Interviewer: What chemical problem does this site pose?

Designer: The target is an ABC-type transport auxiliary lipoprotein component domain-containing protein from Gammaproteobacteria. Its strands and loops set aromatic side chains among acids and arginines, so a binder must cover greasy surface while accommodating both kinds of charge. All structures and outcomes here are computed, not measured.

Interviewer: The target sequence is: MSRYLRILNIAVHQRAVASKAFYFTLLLSLMTGCSVKNPTYHDYTLVAATVSQESRVPSVLPDTLGVFPVNVVGWLDKKNITWSDGGVRLQTAVNDHWGEPLPELLTQAMVQNIRRQVRSSSWVSSGPWVRDKRPEVVAFIDVQSIVVVNRQLQMNVAWSLEGQDRKVITQREKVYALLLESGDSTQAYVRTLSQVWGLVANDMIQGFRLQKQEHN

The starting design, a 66-residue minibinder, is: MSEGLTIDELEDVKYDAFEAVMSYDDELRAANGDGPLSDEQQEELRRRRDELFAARRALREAERRA

Backbone model:
């Protein structure tokens, strides 16, 4: 009789201990599941566009070519990566930042795009320059919008190539566009923007080349 | 009839704004050499660059209308 009560008491005690251990384990799981998530920032840069052998054409560039600091419309000149949806709303990537101010990134990427897209001994640099070391030709570039709509990234850019006499050699205002690279992440946005920026570089290079051919 | 600036006047505004940027760059190099710019100097450069691009936009707009 007492062995029976002792065995029953042990079984009830083991279930009560197991039950408490389960709740304690569950409580610990909740505590580990409630870990503090600090904001994770991702800093982004622009890279030179990829260049295919088929897109490289012989180009005549001036001996010295400069890129004046690129201008962007004020709502683009923010640390958070921002674009328009094509309407009245601006979209902002809350945890994704430009690693440097966007105008500076665009300026340096443009220098690299021009250097990589042509086979030329031309000296390509970015401003500012002292008066007597100004390049023979300077590119002035004004980014008026970046829009993402229907999976397409569109840049509205006005640019001019100007000589030392301050005469416009050639200029254009155009929307440059590519489909977003695979994925809808900020990385896809930044990679696509880098490639679209390469289209701007190519258009300026071809504009200079065509202007030179028309005068021959 | 006489509203706004002519294209020639807008070209003069653009030229003056460009020279204001370049003249200030020359002053900063003379004062600082290759040293970094102060926050105030960077902001003044930014203001002059903003004025230059505003003048460039105004000229493009006027040329588009002509």
């Amino acid at each position: 009789m007492s062995r029976y009560l002792r065995i029953l008491n042990i079984a009830v005690h083991q279930r009560a201990v197991a039950s408490k251990a389960f709740y304690f384990t569950l409580l610990l799981s909740l505590m580990t599941g409630c870990s503090v998530k600090n904001p994770t920032y991702h800093d982004y840069t622009l890279v030179a566009a990829t260049v295919s052998q088929e897109s490289r054409v012989p180009s005549v560039l001036p001996d010295t070519l400069g890129v004046f600091p690129v201008n962007v419309v004020g709502w683009l000149d923010k640390k958070n990566i921002t674009w328009s949806d094509g309407g009245v709303r601006l979209q902002t990537a809350v945890n994704d930042h430009w690693g440097e101010p966007l105008p500076e990134l665009l300026t340096q990427a443009m220098v690299q795009n021009i250097r990589r897209q042509v086979r030329s001994s031309s000296w390509v640099s970015s401003g500012p320059w002292v008066r007597d070391k100004r390049p023979e030709v300077v590119a002035f570039i004004d980014v008026q919008s970046i829009v993402v709509v229907n999976r397409q990234l569109q840049m509205n850019v006005a640019w001019s190539l100007e000589g030392q006499d301050r005469k416009v050699i050639t200029q254009r205002e155009k929307v440059y566009a590519l489909l977003l690279e695979s994925g809808d992440s900020t990385q896809a946005y930044v990679r696509t923007l880098s490639q679209v920026w390469g289209l701007v570089a190519n258009d300026m290079i071809q504009g200079f080349r065509l202007q030179k051919q028309e005068h021959n | 009839m006489s509203e706004g600036l002519t294209i020639d006047e807008l070209e003069d505004v653009k030229y003056d704004a460009f020279e204001a940027v370049m003249s200030y760059d020359d002053e900063l190099r003379a004062a600082n050499g290759d040293g970094p710019l102060s926050d105030e100097q960077q902001e003044e450069l930014r203001r002059r660059r903003d004025e230059l691009f505003a003048a460039r936009r105004a000229l493009r707009e006027a040329e588009r209308r002509a």

Does R46K make the binder less sticky toward the target?

Designer: No, it is predicted to be stickier, and becomes the running best. On binder helix 2, Arg46 has no steady contact, and Lys46 only grazes target Asp77. Binder Asp12 gains a salt bridge to target Arg166, but the contacts don't clearly explain the gain.

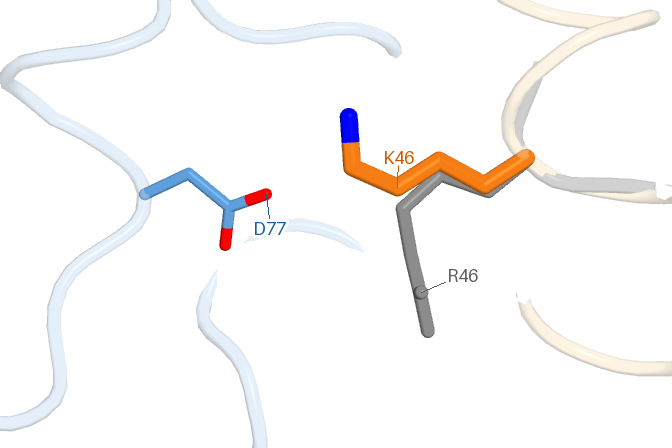
R46K beside target Asp77, with the old side chain gray, the new one orange and target residues blue. The close-ups each come from a single predicted structure, whose polar contacts are dashed; the text counts only contacts that most of the models share.

Interviewer: Do D25E, Q42P and K46R together render it less effective at binding?

Designer: No, it is modelled as about equally effective, so the running best stays. Glu25 rests on target Pro128 as Asp25 does, position 42 remains out of contact, and Arg46 pairs with target Asp77. Binder Phe53 also reaches target Phe140, without net benefit.

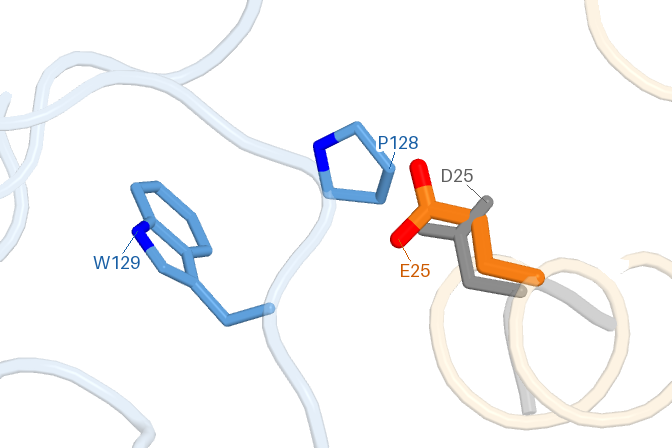
D25E with target Pro128 and Trp129.

Interviewer: If I introduce M22L, S23D and F53W, does binding go down?

Designer: No, predicted binding goes up, and all three carry forward. On helix 1, Leu22 lies against target Arg131, where Met22 touches Trp129. Asp23 turns serine's faint contact with Arg131 into a salt bridge. On helix 2, Trp53 keeps phenylalanine's contacts with target Phe68, Asn71, Ile141 and Asp142 and adds Phe140. The larger ring plausibly fills more space, but this variant can't apportion credit.

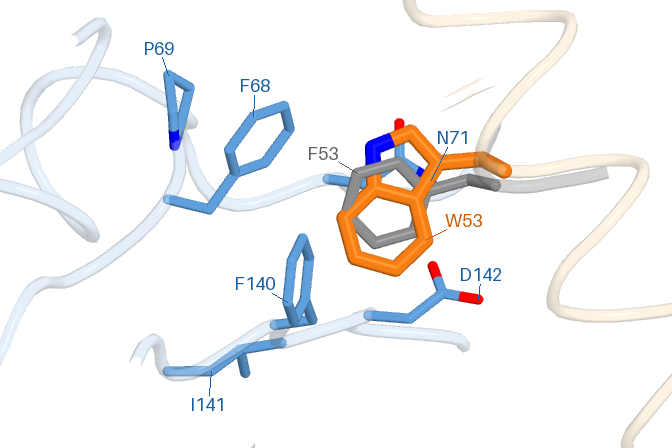
F53W with target Phe68, Pro69, Asn71, Phe140, Ile141 and Asp142.

Interviewer: Is Y15D an improvement over the running best?

Designer: No, it is predicted to be on par, and isn't kept. Tyr15 packs against target Arg166, whereas Asp15 forms a salt bridge with it. Binder Phe18 and Glu19 also reach that arginine, but Asp12 loses it, Lys14 loses target Glu162, and Val21 leaves target Phe68. These exchanges may cancel.

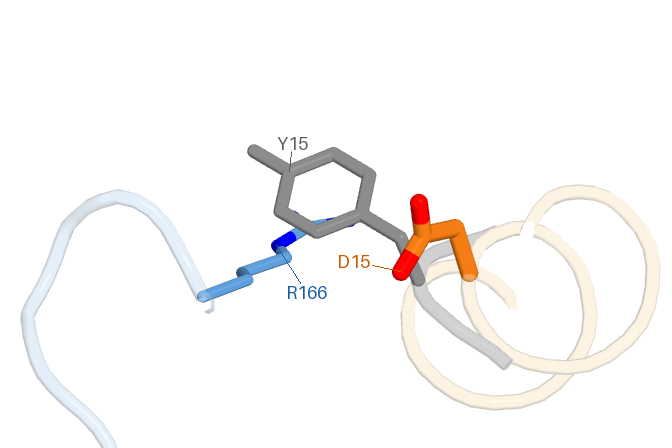
Y15D with target Arg166.

Interviewer: Are L22F, L52M and R60Y tolerated together without loss of affinity?

Designer: No, predicted affinity is lost, so they are dropped. Phe22 leaves target Arg131 for Phe68, Trp129 and Arg134. Met52 adds Phe140 to leucine's Phe68 contact, and Tyr60 shifts from Ala158 to Gln171 and Glu173. Meanwhile, binder Phe18 trades target Phe68 for Arg166, which binder Asp12 releases. Crowding around Phe68 or removing a positive charge near acids could be responsible.

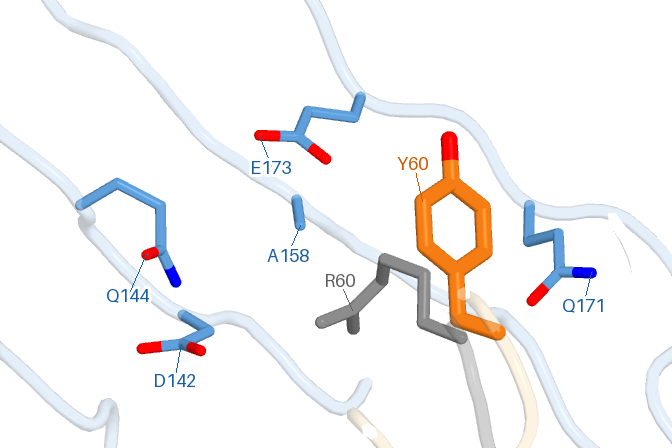
R60Y with target Asp142, Gln144, Ala158, Gln171 and Glu173.

Interviewer: With D23L, does the binder become less sticky?

Designer: No, it is about equally sticky in the model, and we keep Asp23. Leucine gives up the salt bridge and merely brushes target Arg131. That bridge seems dispensable, perhaps because binder Glu19 and Asp26 also pair with this arginine.

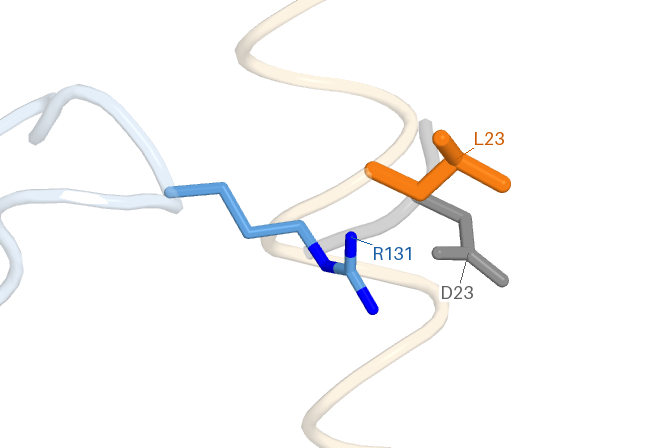
D23L with target Arg131.

Interviewer: Does E63R make it a less effective binder?

Designer: No, it is expected to be about as effective, so Glu63 stays. Its hydrogen bond to target Gln171 gives way to arginine's glancing contacts with Val168 and Gln171. This end of helix 2 apparently accepts either charge.

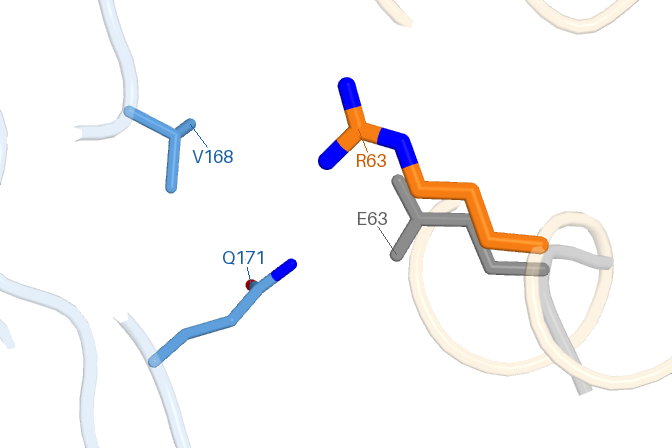
E63R with target Val168 and Gln171.

Interviewer: So if I introduce E19W, does binding go down?

Designer: Yes, predicted binding drops, and the mutation is discarded. Glu19, on helix 1, forms a salt bridge with target Arg131. Tryptophan lies against Arg131 and Arg134 but cannot balance their charge. Binder Leu22 also loses Arg131, and Trp53 loses target Phe68. An acid seems to suit this spot better.

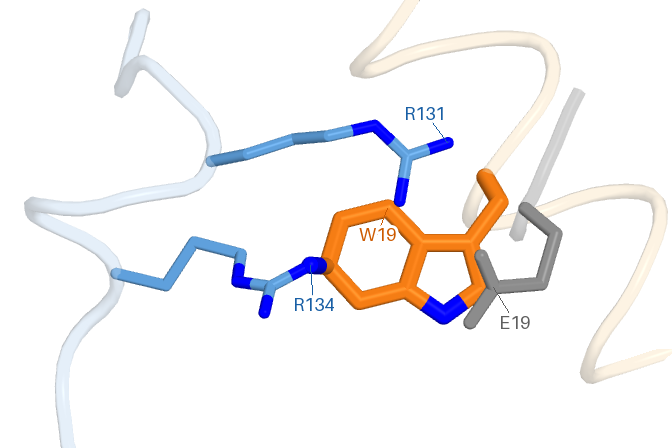
E19W with target Arg131 and Arg134.

Interviewer: Does combining D16Y, L52I and R56E improve on the running best?

Designer: No, it is a large predicted step backward, with a different pose, and none is kept. Position 16 has no steady contact either way, and Ile52 touches target Phe68 as leucine does. Arg56 lies on target Phe140 and pairs with Glu162. Glu56 touches Phe68 and Phe140 and pairs with Arg166, but sits near the like charge of Glu162. That repulsion is a plausible cause, though it isn't isolated.

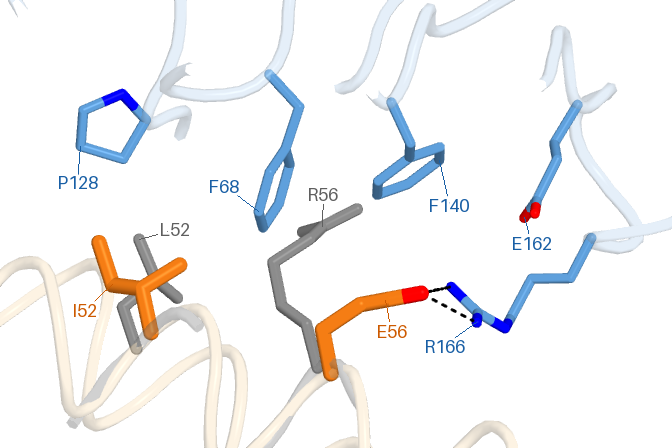
R56E and L52I, with the old binder overlaid on the new pose, beside target Phe68, Pro128, Phe140, Glu162 and Arg166.

Interviewer: Can it take D12G, F18Y and R56K without losing affinity?

Designer: Yes, computed affinity is about unchanged, and the running best stands. Gly12 gives up the bridge to target Arg166, while binder Glu19 gains one. Tyr18 keeps target Phe140 but swaps Phe68 and Arg134 for Arg166. Lys56 preserves arginine's contacts with Phe140 and Glu162 and hydrogen-bonds to Ser160, suggesting that either long, positive side chain serves.

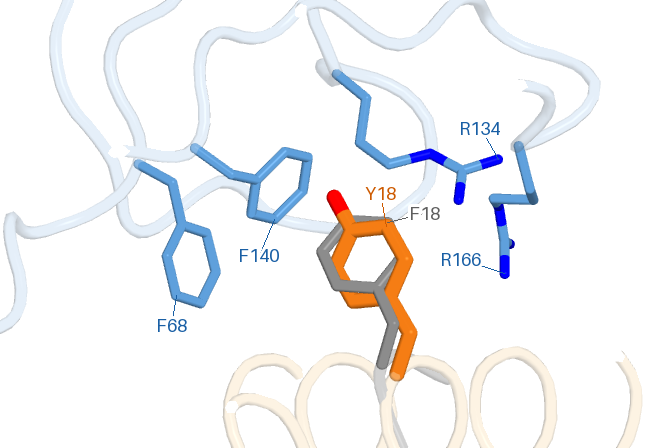
F18Y with target Phe68, Arg134, Phe140 and Arg166.

Interviewer: Is the R64M variant less sticky?

Designer: No, it is predicted to stick about as well, and Arg64 stays. Methionine hardly reaches target Glu173, with which arginine forms a salt bridge. Near the binder's end, that pair may be too exposed to water to contribute much.

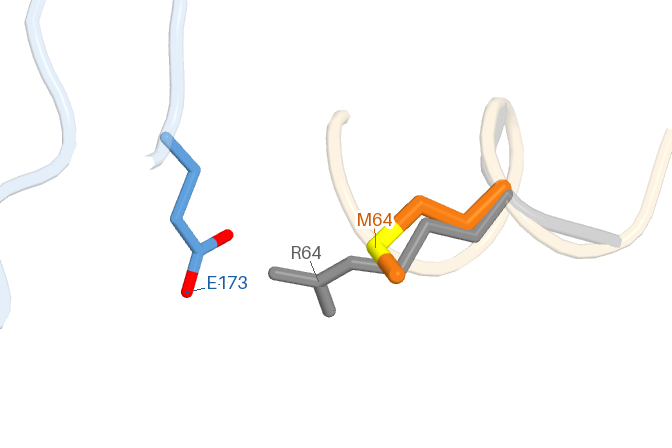
R64M with target Glu173.

Interviewer: Do K14A, D16N and E19Q render the binder less effective?

Designer: Yes, far less effective in the prediction, so all are dropped. Ala14 loses lysine's bridge to target Glu162, and position 16 still makes no steady contact. Gln19 replaces the bridge to target Arg131 with hydrogen bonds to Arg131 and Arg134. Further along, binder Asp26 loses its hydrogen bond to the Arg131 backbone, and Arg29 leaves target Val130. Neutralizing both charged partners may loosen helix 1, though their separate effects are unknown.

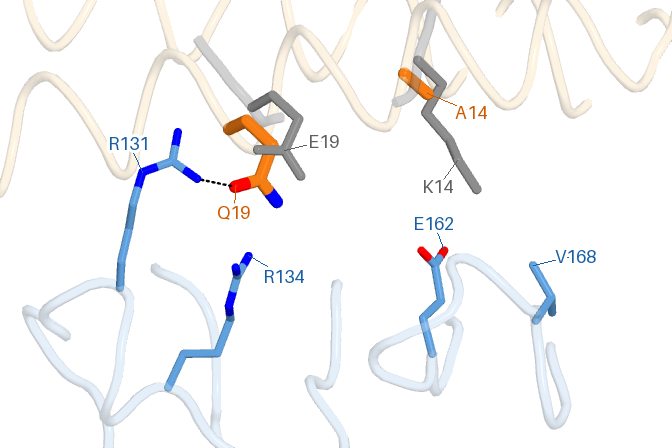
E19Q and K14A with target Arg131, Arg134, Glu162 and Val168.

Interviewer: If I make W53L, does binding fall?

Designer: Yes, predicted binding falls steeply, so Trp53 stays. Tryptophan spans target Phe68, Asn71, Phe140, Ile141 and Asp142. With leucine, the model cannot place the binder reliably, so there are no new contacts to interpret. Since phenylalanine also supports a pose, this position probably needs a broad aromatic ring.

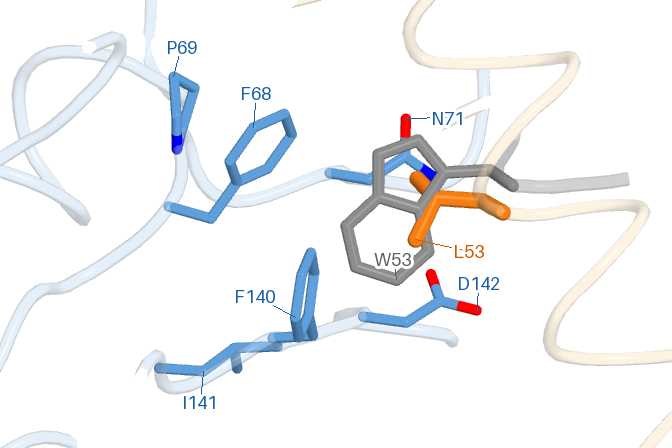
W53L with target Phe68, Pro69, Asn71, Phe140, Ile141 and Asp142.

Interviewer: Is R29Y an improvement for binding?

Designer: No, it is modelled as on par, and isn't adopted. Both side chains rest on target Val130, so the ring probably offers much the same nonpolar contact as arginine's stem.

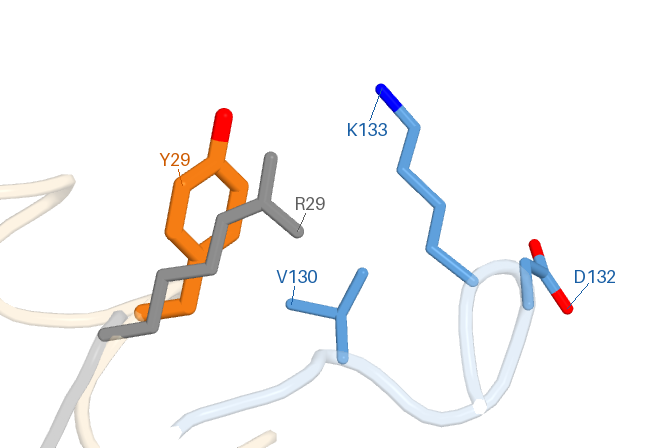
R29Y with target Val130, Asp132 and Lys133.

Interviewer: Is D25Y tolerated without loss of affinity?

Designer: Yes, and predicted affinity even improves, making this the running best. Asp25 touches only target Pro128, while Tyr25 spreads across Pro128, Trp129 and Val130. A ring plausibly covers this nonpolar loop segment better than either aspartate or glutamate. Binder Arg49 also gains target Phe68, although Trp53 loses it and Phe18 loses target Arg134.

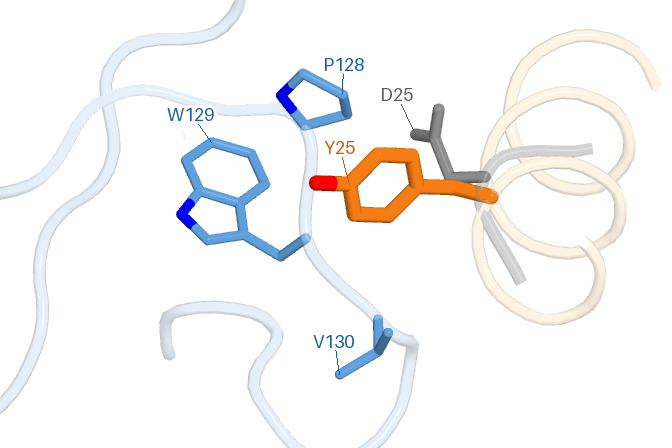
D25Y with target Pro128, Trp129 and Val130.

Interviewer: Does F18L leave the binder less sticky?

Designer: No, predicted stickiness is about the same, and Phe18 stays. Leucine keeps target Phe140 but loses Phe68, and binder Leu22 slips off target Arg131. Covering Phe140 may be enough here, as tyrosine also manages it.

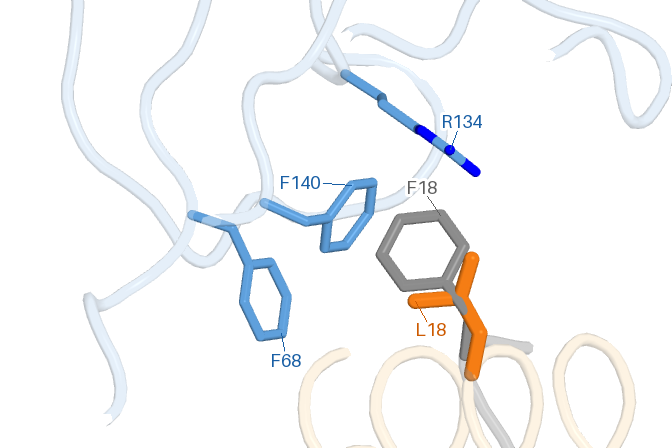
F18L with target Phe68, Arg134 and Phe140.

Interviewer: Which design is best overall?

Designer: The one carrying M22L, S23D, D25Y, R46K and F53W. It is predicted to bind far better than the start, with a confidently modelled interface.

Its sequence is: MSEGLTIDELEDVKYDAFEAVLDYYDELRAANGDGPLSDEQQEELKRRRDELWAARRALREAERRA

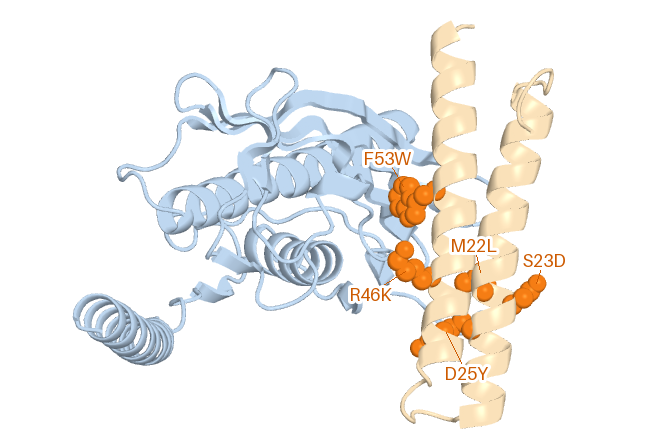
The final complex, with the target pale blue, the binder pale orange and side chains that differ from the start as orange spheres.

Interviewer: What does this target want from a binder?

Designer: The predictions favor a large aromatic at binder position 53, against target Asn71 and the strand from Phe140 to Asp142, and tyrosine at 25, over the loop from Pro128 to Val130. Nonpolar side chains at 18, 21 and 52 cover target Phe68 and Phe140, with some latitude at 18.

Around that core, they favor matched charges: an acid at binder 19 facing target Arg131, and arginine or lysine at 56 facing target Glu162. Binder Lys14 also meets Glu162, Asp26 holds Arg131, and Arg57 and Arg60 meet Asp142, though none is tested alone. Positions 15, 23, 29, 63 and 64 look more forgiving.

The predictions argue against leucine at 53 and tryptophan at 19. Less certainly, since other mutations accompany them, they also disfavor an acid at 56, neutralizing 14 and 19 together, and combining bulky rings at 22 and 60.